# Antibody variants against a Streptomyces acyl carrier protein

The target is an acyl carrier protein from Streptomyces (residues unprefixed): MDRAEIEERVINLLAEAVVVPREDVEDLRTDLREDLGVDSMDYVELITVLERDLGQQVEREELAYVRTVGDVVDLVQRLVSRRDAAAGAAAGTNAAADAPATAAG

The starting antibody Fv (heavy chain H:, light chain L:, each numbered sequentially): VH: EVKLHQSGAELVNPGASVKISCKAPGYSSNDDIWEWVKQRPGHGLEWIGEIILRWEFPNYNEKFKDKATFTADTSSNTAYMQLSSLTSDDSAVYYCAKTSSGYWGQGTTVTVSS VL: DIELTQSPSSMYASLGERVTITCKASQDIYNNLNWFQQKPGKSPKTLIYHASNLADGVPSRFSGSGSGQDYSLIISSLEFEDMGIYYCLQRSFFRSTFGGGTKLELK

The predicted pose of the binder on its target:
């Protein structure tokens, strides 16, 4: 999955989650708090959905740097890379079992 | 209508530290936000910060970043706040809260003597 | 940081009066605003969450309204037990702030 595809999926996910037109989240500089009104409960829910979809845990050190739509894209890119690395390490024939819909192509 | 239980009152010397506990009755804490609030006598409420229990991820009001340290124990549904280098300005009632759920602790009075 | 300005800082009202307390935010807070009541010597009690939702066990004479930067707590008919200090809190991830409080006293 390349960067452009990740951006597209994150923008769609956020637009659905915040219930706004896609155009309100297309600018990667859009601030989750200041521009979209995300609170701490919404933030925890967003991270939890991403972890479930990608079958990868977010580390607490990563949470501090997630402020904008672009930061969510960067986080997802890291999670996808970790999933792909884990799948390569398990190349002894076992499929990654519980990864949700955002599998790398 | 107290839903959170805090540890008891503390009388301490200047320069000491205290650790306040806040325990919730049984429900999942992994998806919850735990907040800490200060109230000096005759003053309003002041938000100290929050911890996301699941990650032990604290977020501090800048004013308190060098004063308070948050930790948690998910197995016991308990959050902790440690206050360090205490001065008379730290004498206050300290509350824990889960404002998204509408729960407040009973408060813990900290008195810094001279 | 988002600042909250409560008005008035204190007020007197009579039993049965309609009371309005306001909270003005320095920027749009997207209805992420809670209202609390604190009686002397007691913990705060949640009245309203998400600007307009009445918390469980809170009398229906309390209501919240507003959007954007401007929010209000309304007591439709003041009761003796409603005396105390009222606070608003804006909730955003990583940084919440309280208003300065409004002391409500019986006239």
């Amino acid at each position: 999955m390349d960067r452009a595809e990740i951006e597209e999926r994150v923008i769609n996910l956020l637009a659905e989650a915040v219930v706004v037109p896609r155009e309100d989240v297309e600018d990667l500089r859009t601030d989750l708090r200041e521009d979209l009104g995300v609170d701490s409960m919404d933030y925890v829910e967003l991270i939890t959905v991403l972890e479930r979809d990608l079958g990868q845990q977010v580390e607490r050190e990563e949470l501090a740097y997630v402020r904008t739509v672009g930061d969510v894209v960067d986080l997802v890119q890291r999670l996808v890379s970790r999933r792909d690395a884990a799948a390569g390490a398990a190349a002894g024939t076992n499929a990654a079992a519980d990864a949700p819909a955002t599998a790398a192509g | 209508e107290v839903k959170l239980h805090q540890s008891g009152a503390e009388l301490v010397n200047p320069g000491a530290s205290v650790k306040i506990s806040c325990k919730a009755p049984g429900y999942s804490s992994n998806d919850d936000i735990w907040e800490w609030v200060k109230q000096r006598p005759g003053h309003g409420l002041e938000w100290i910060g929050e911890i996301i229990l699941r990650w032990e991820f604290p977020n501090y009001n800048e004013k308190f970043k060098d004063k308070a340290t948050f930790t948690a124990d998910t197995s016991s549904n308990t959050a902790y706040m440690q206050l360090s280098s205490l001065t008379s300005d730290d004498s206050a009632v300290y509350y824990c809260a889960k404002t998204s759920s509408g729960y407040w602790g009973q408060g813990t009075t900290v008195t810094v003597s001279s | 940081d988002i600042e909250l300005t409560q008005s008035p800082s204190s007020m007197y009202a009579s039993l049965g009066e309609r009371v309005t307390i306001t909270c003005k935010a320095s920027q749009d807070i997207y209805n992420n605003l809670n209202w609390f009541q604190q009686k002397p010597g007691k913990s705060p009690k949640t009245l309203i969450y998400h600007a307009s939702n009445l918390a469980d066990g809170v009398p229906s004479r309390f209501s919240g309204s507003g959007s954007g930067q401007d929010y209000s707590l309304i007591i439709s008919s003041l009761e003796f037990e409603d005396m105390g200090i009222y606070y608003c809190l804006q909730r955003s991830f990583f940084r919440s702030t309280f208003g300065g409080g409004t002391k409500l006293e019986l006239k």

Every structure and every effect on binding described here is computed, not measured.

1. With L:Tyr30→His + L:Asn32→Lys, the modelled interaction gets stronger than in the starting design. In CDR-L1, L:His30 keeps the tyrosine's hydrogen bond to the backbone of target Glu34 but loses contact with Asp35. L:Lys32 trades the asparagine's hydrogen bond to the Gly37 backbone for salt bridges with Asp39 and Asp42, and L:Phe93 gains a backbone-to-backbone hydrogen bond with Val38. A positive charge plausibly suits this acidic patch, although neither edit is tested alone. Both are carried forward.

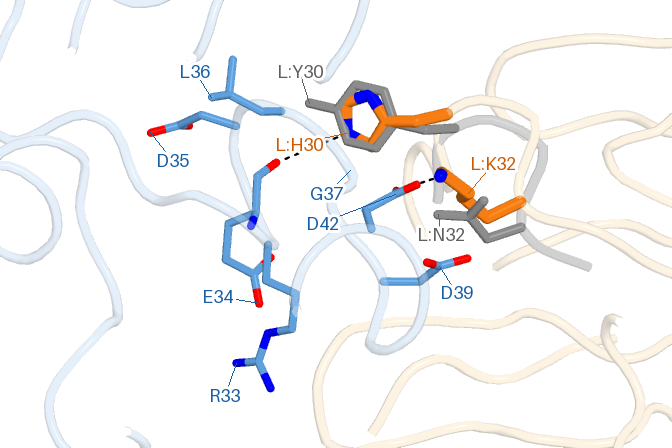
L:Tyr30→His + L:Asn32→Lys beside target Glu34, Gly37, Asp39 and Asp42, with old side chains in gray, new ones in orange and target residues in blue. The close-ups each come from a single predicted structure, whose polar contacts are dashed; the description keeps to bonds found in a majority of the models.

2. L:Lys32→Arg + L:Phe94→Leu makes the modelled interaction weaker than in the best design so far. The arginine preserves the salt bridges and adds a hydrogen bond to the Gly37 backbone, while either residue at L:94 only grazes Ser40. However, L:Arg95 now lies close to target Arg33. Repulsion between these positive charges may explain the loss, which cannot be assigned to either edit. Both are dropped.

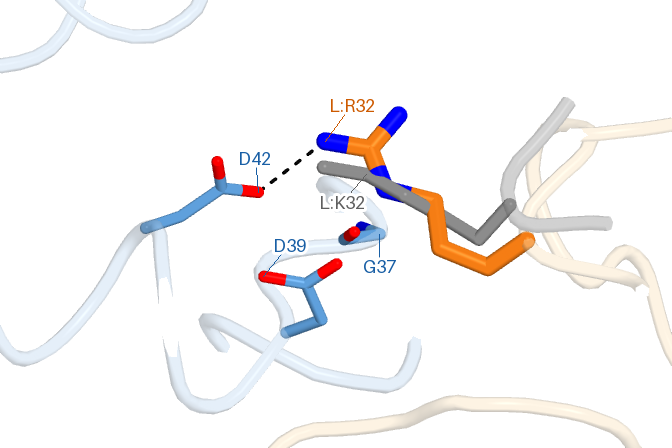
L:Lys32→Arg with target Gly37, Asp39 and Asp42.

3. H:Ser100→Asn leaves the modelled interaction about the same. Either small polar side chain at this CDR-H3 position rests against Met41. The amide finds no new partner, and H:Ile33 loses its own contact with Met41 at no evident net cost. The serine stays.

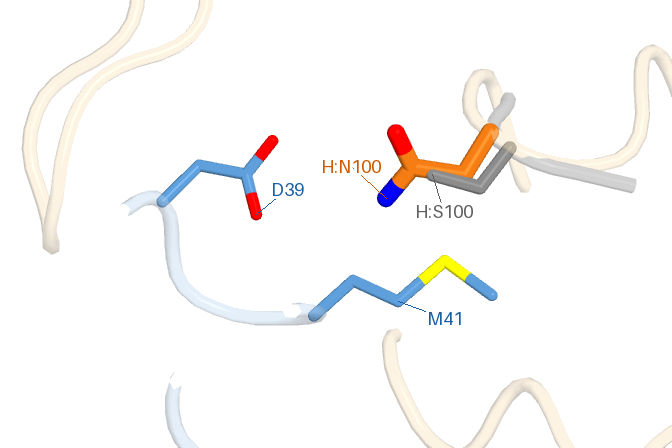
H:Ser100→Asn near target Asp39 and Met41.

4. After H:Trp55→Lys, the modelled interaction gets stronger. The CDR-H2 tryptophan lies against Ile47, Arg60 and Leu63 and hydrogen-bonds to the Val58 backbone. Lysine gives up Ile47 and Arg60, keeps the other partners, and adds a salt bridge with Glu51 and a hydrogen bond to Gln57. Nearby, H:Phe57 picks up contact with Arg60. The site seems to suit a flexible chain that can run alongside a leucine and deliver a charge to polar neighbors. The edit is kept.

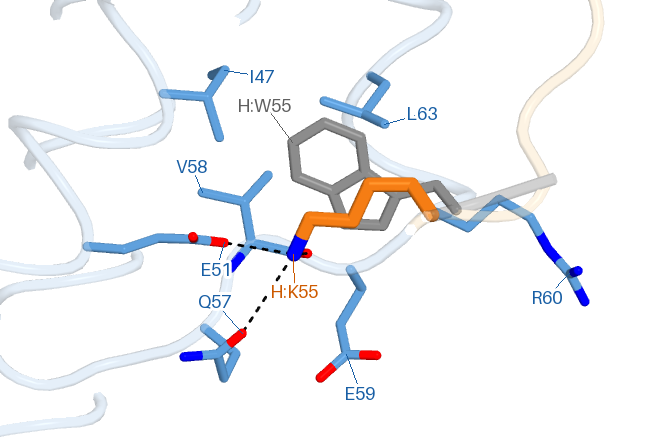
H:Trp55→Lys among target Ile47, Glu51, Gln57, Val58, Arg60 and Leu63.

5. L:Phe93→Val makes little difference to the modelled interaction. In CDR-L3, valine retains the packing against Arg33 and Tyr43 and the backbone hydrogen bond with Val38. It loses Val66 but touches Asp39 and Ser40, while H:Ser100 comes up against Met41. Gains and losses appear to balance, and the best design so far keeps phenylalanine.

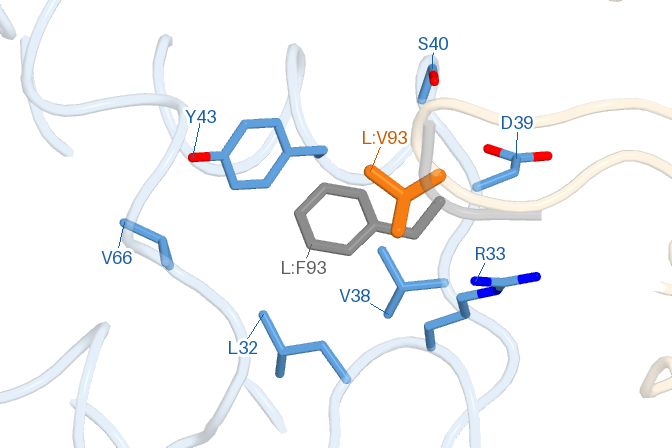
L:Phe93→Val with target Arg33, Val38, Asp39, Ser40, Tyr43 and Val66.

6. With H:Asp31→Pro + L:Phe93→Leu, the modelled interaction gets much weaker. Beforehand, H:Asp31 in CDR-H1 touches Met41, and L:Phe93 lies against Arg33, Tyr43 and Val66. The variant cannot be placed reliably on the target, so there are no new contacts to compare. Proline restricts the backbone and could distort its loop, but this trial cannot separate the edits. The pair is discarded.

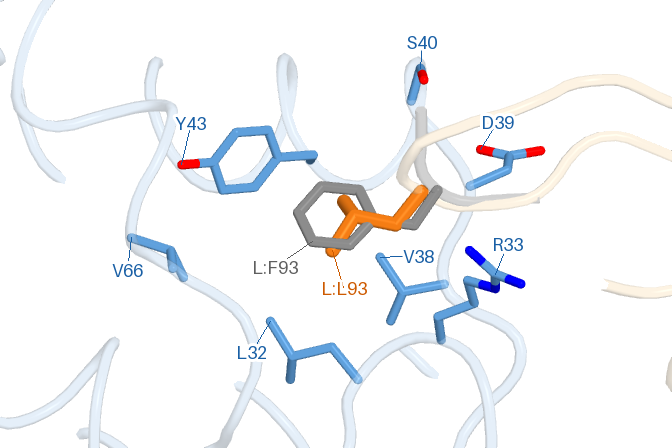
L:Phe93→Leu near target Arg33, Tyr43 and Val66, with the variant laid onto the earlier design's pose.

7. L:Phe93→Leu on its own makes the modelled interaction stronger. Leucine keeps the Val38 backbone bond and the packing against Arg33 and Tyr43, exchanges Val66 for Asp39, and adds a hydrogen bond from its backbone to Arg33. H:Ser100 also gains contact with Met41. Valine brings similar contacts without the added bond, which suggests that leucine's shape seats the backbone more favorably. The edit joins the best design so far, and the loss in trial 6 now points to the proline, alone or in combination.

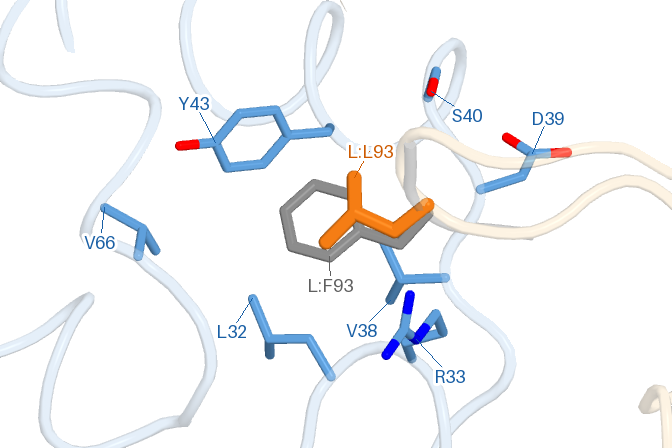
L:Phe93→Leu among target Arg33, Val38, Asp39, Tyr43 and Val66.

8. H:Ile33→Tyr weakens the modelled interaction. The CDR-H1 isoleucine fits against Ser40, Met41 and Val44 on a target helix. Tyrosine holds Ser40 and Val44 but loses Met41, as do H:Asp31 and H:Ser100. The larger ring probably disturbs the way the heavy chain gathers around this methionine. Isoleucine is retained.

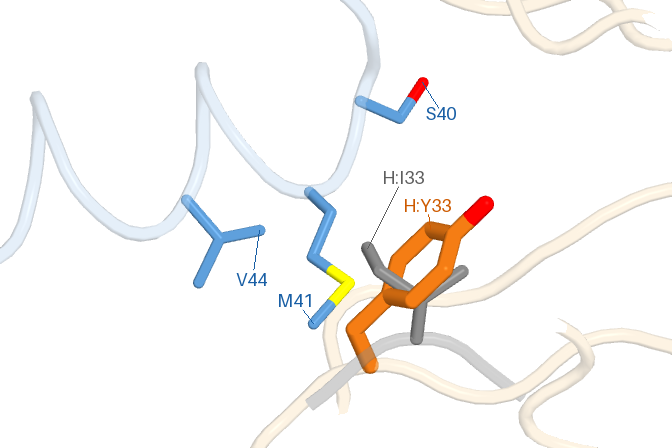
H:Ile33→Tyr beside target Ser40, Met41 and Val44.

9. Under H:Ile52→Leu + L:Leu93→Phe, the modelled interaction gets weaker. Either isomer at H:52 in CDR-H2 contacts Val44. The restored phenylalanine has the same packing partners as L:Leu93 but lacks its backbone hydrogen bond to Arg33. Given trial 7, this reversal is a likely cause, and the effect of H:Leu52 remains unknown. Neither edit is adopted.

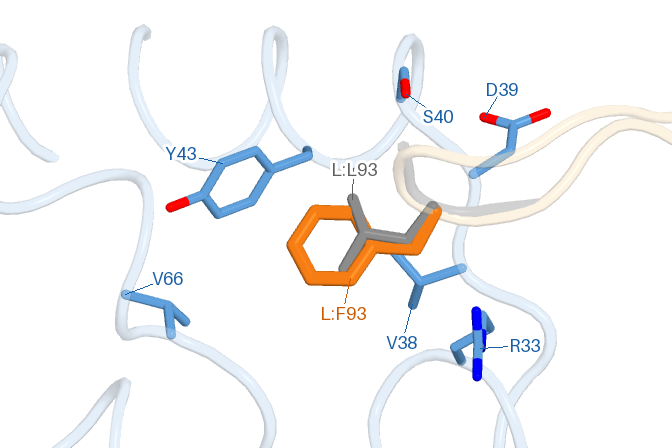
L:Leu93→Phe with target Arg33, Val38, Asp39 and Tyr43.

10. H:Asp31→Tyr makes the modelled interaction much weaker. Aspartate sits against Met41, whereas the tyrosine variant yields no trustworthy arrangement of the complex, so contacts cannot explain the drop. Added bulk, lost charge or an altered loop shape could each contribute. The aspartate stays.

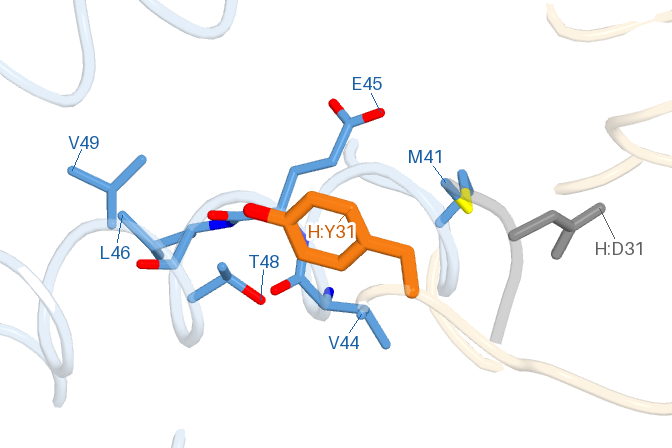
H:Asp31→Tyr near target Met41, Val44 and Glu45, with the variant superimposed on the earlier design's pose.

11. After L:Ser92→Gln, the modelled interaction is essentially unchanged. Both residues lean on Arg33 from CDR-L3, and the longer glutamine makes no new hydrogen bond. Its extra reach appears to be tolerated but unused, and serine remains.

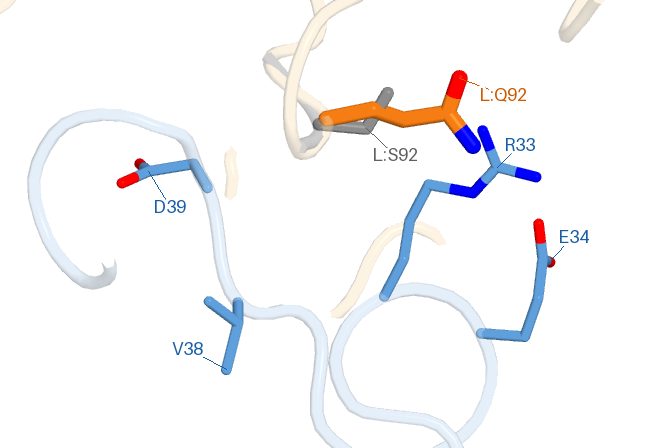
L:Ser92→Gln beside target Arg33 and Glu34.

12. With L:Phe94→His, the modelled interaction holds about level. In the best design so far, this phenylalanine touches Tyr43 and Arg67, and its backbone hydrogen-bonds to Ser40. Histidine keeps all but the Arg67 contact, which suggests that this contact contributes little. The edit is not carried forward.

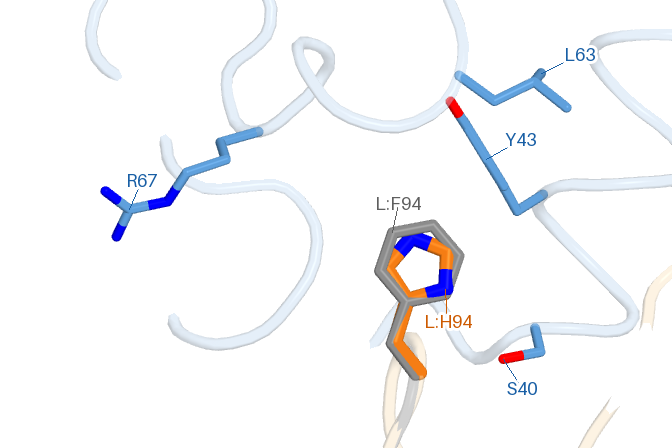
L:Phe94→His with target Ser40, Tyr43 and Arg67.

13. H:Asp31→Ala + L:Arg91→Leu leaves the modelled interaction much weaker. The salt bridge from L:Arg91 in CDR-L3 to Asp39 disappears, along with the contact between H:Asp31 and Met41. The antibody shifts on the target, so that H:Ala31 merely brushes Arg33 and Gly37, and L:Leu91 skims Ala64 and Arg67. L:His30 and L:Lys32 also lose their packing against Leu36 and Asp39, respectively. Removing a charged anchor could explain the shift, but other edits at H:31 also accompany losses, so the cause is unresolved. Both edits are dropped.

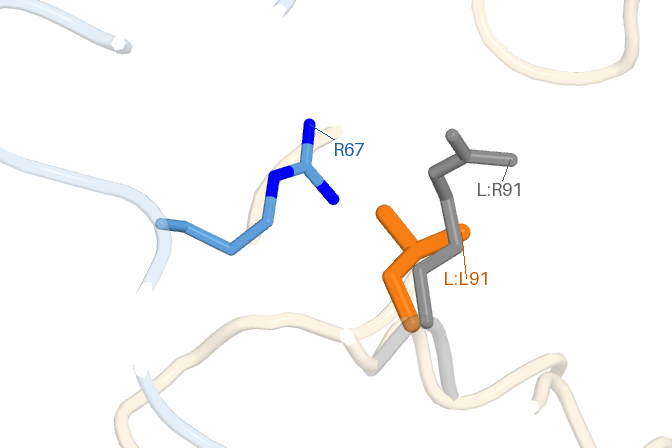
L:Arg91→Leu near target Arg67, with the old binder laid onto the new pose.

14. H:Asn30→Ser has no appreciable effect on the modelled interaction. Either residue makes only glancing contact with Met41, as expected of a CDR-H1 position on the rim of the interface. The asparagine is left in place.

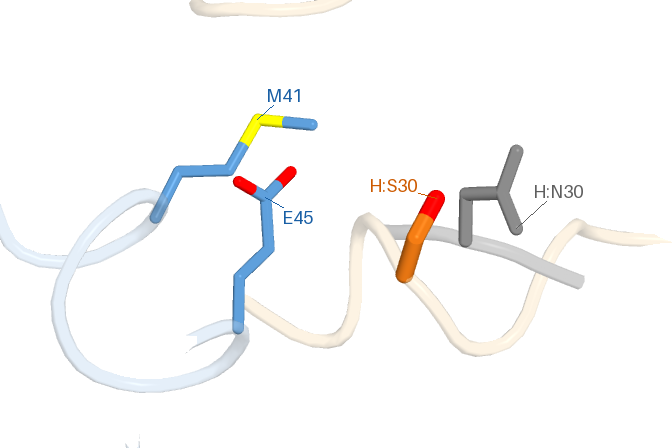
H:Asn30→Ser near target Met41 and Glu45.

15. With H:Asp31→Trp, the modelled interaction gets weaker. The indole finds no lasting partner on the target, so the aspartate's contact with Met41 goes unreplaced. Tryptophan costs less than the smaller tyrosine, so bulk alone does not explain this position. Aspartate may instead support a loop shape that fits against Met41, and it is retained.

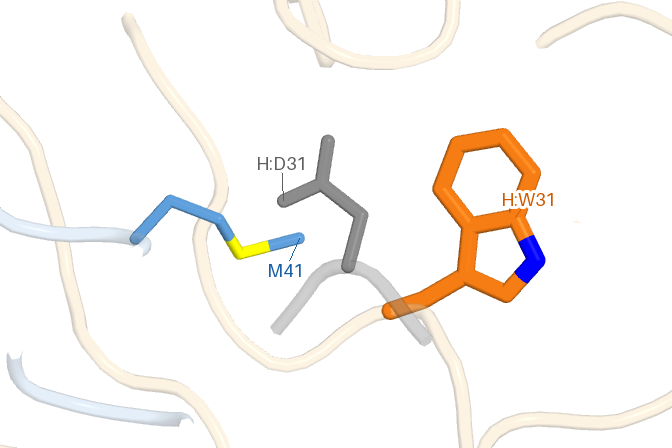
H:Asp31→Trp beside target Met41.

The best design overall comes from trial 7 and carries H:Trp55→Lys + L:Tyr30→His + L:Asn32→Lys + L:Phe93→Leu. Its modelled interaction is much stronger than that of the starting design, and its interface is predicted with confidence.

Its sequence is: VH: EVKLHQSGAELVNPGASVKISCKAPGYSSNDDIWEWVKQRPGHGLEWIGEIILRKEFPNYNEKFKDKATFTADTSSNTAYMQLSSLTSDDSAVYYCAKTSSGYWGQGTTVTVSS VL: DIELTQSPSSMYASLGERVTITCKASQDIHNKLNWFQQKPGKSPKTLIYHASNLADGVPSRFSGSGSGQDYSLIISSLEFEDMGIYYCLQRSLFRSTFGGGTKLELK

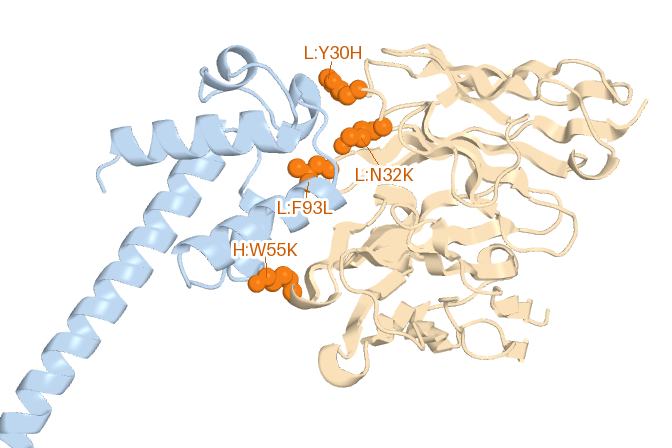
The whole final complex, with the target in pale blue, the binder in pale orange and the side chains that differ from the start as orange spheres.

Against this target, the predictions favor positive charges placed at acidic residues: L:Lys32 at Asp39 and Asp42, L:Arg91 at Asp39, and H:Lys55 at Glu51, where it also hydrogen-bonds to Gln57 and the Val58 backbone. They favor medium-sized aliphatic side chains for close packing, with H:Ile33 and H:Ile52 on the helix bearing Met41 and Val44, and L:Leu93 against Arg33 and Tyr43 while its backbone bonds to Arg33 and Val38. Aspartate is the preferred residue among those tried at H:31. Supporting contacts include L:His30 with the Glu34 backbone, H:Glu50 with Ser40, and H:Phe57 with Leu63 and Ala64, though their separate contributions are untested.

The edits tried at H:30, H:100 and L:92, and histidine at L:94, change little. The predictions disfavor large aromatic residues at H:31 and H:33, and prefer lysine to tryptophan at H:55 and leucine to phenylalanine at L:93. Less certainly, because the evidence comes from paired edits, they argue against proline or alanine at H:31, removing the charge at L:91, and bringing a positive side chain close to target Arg33.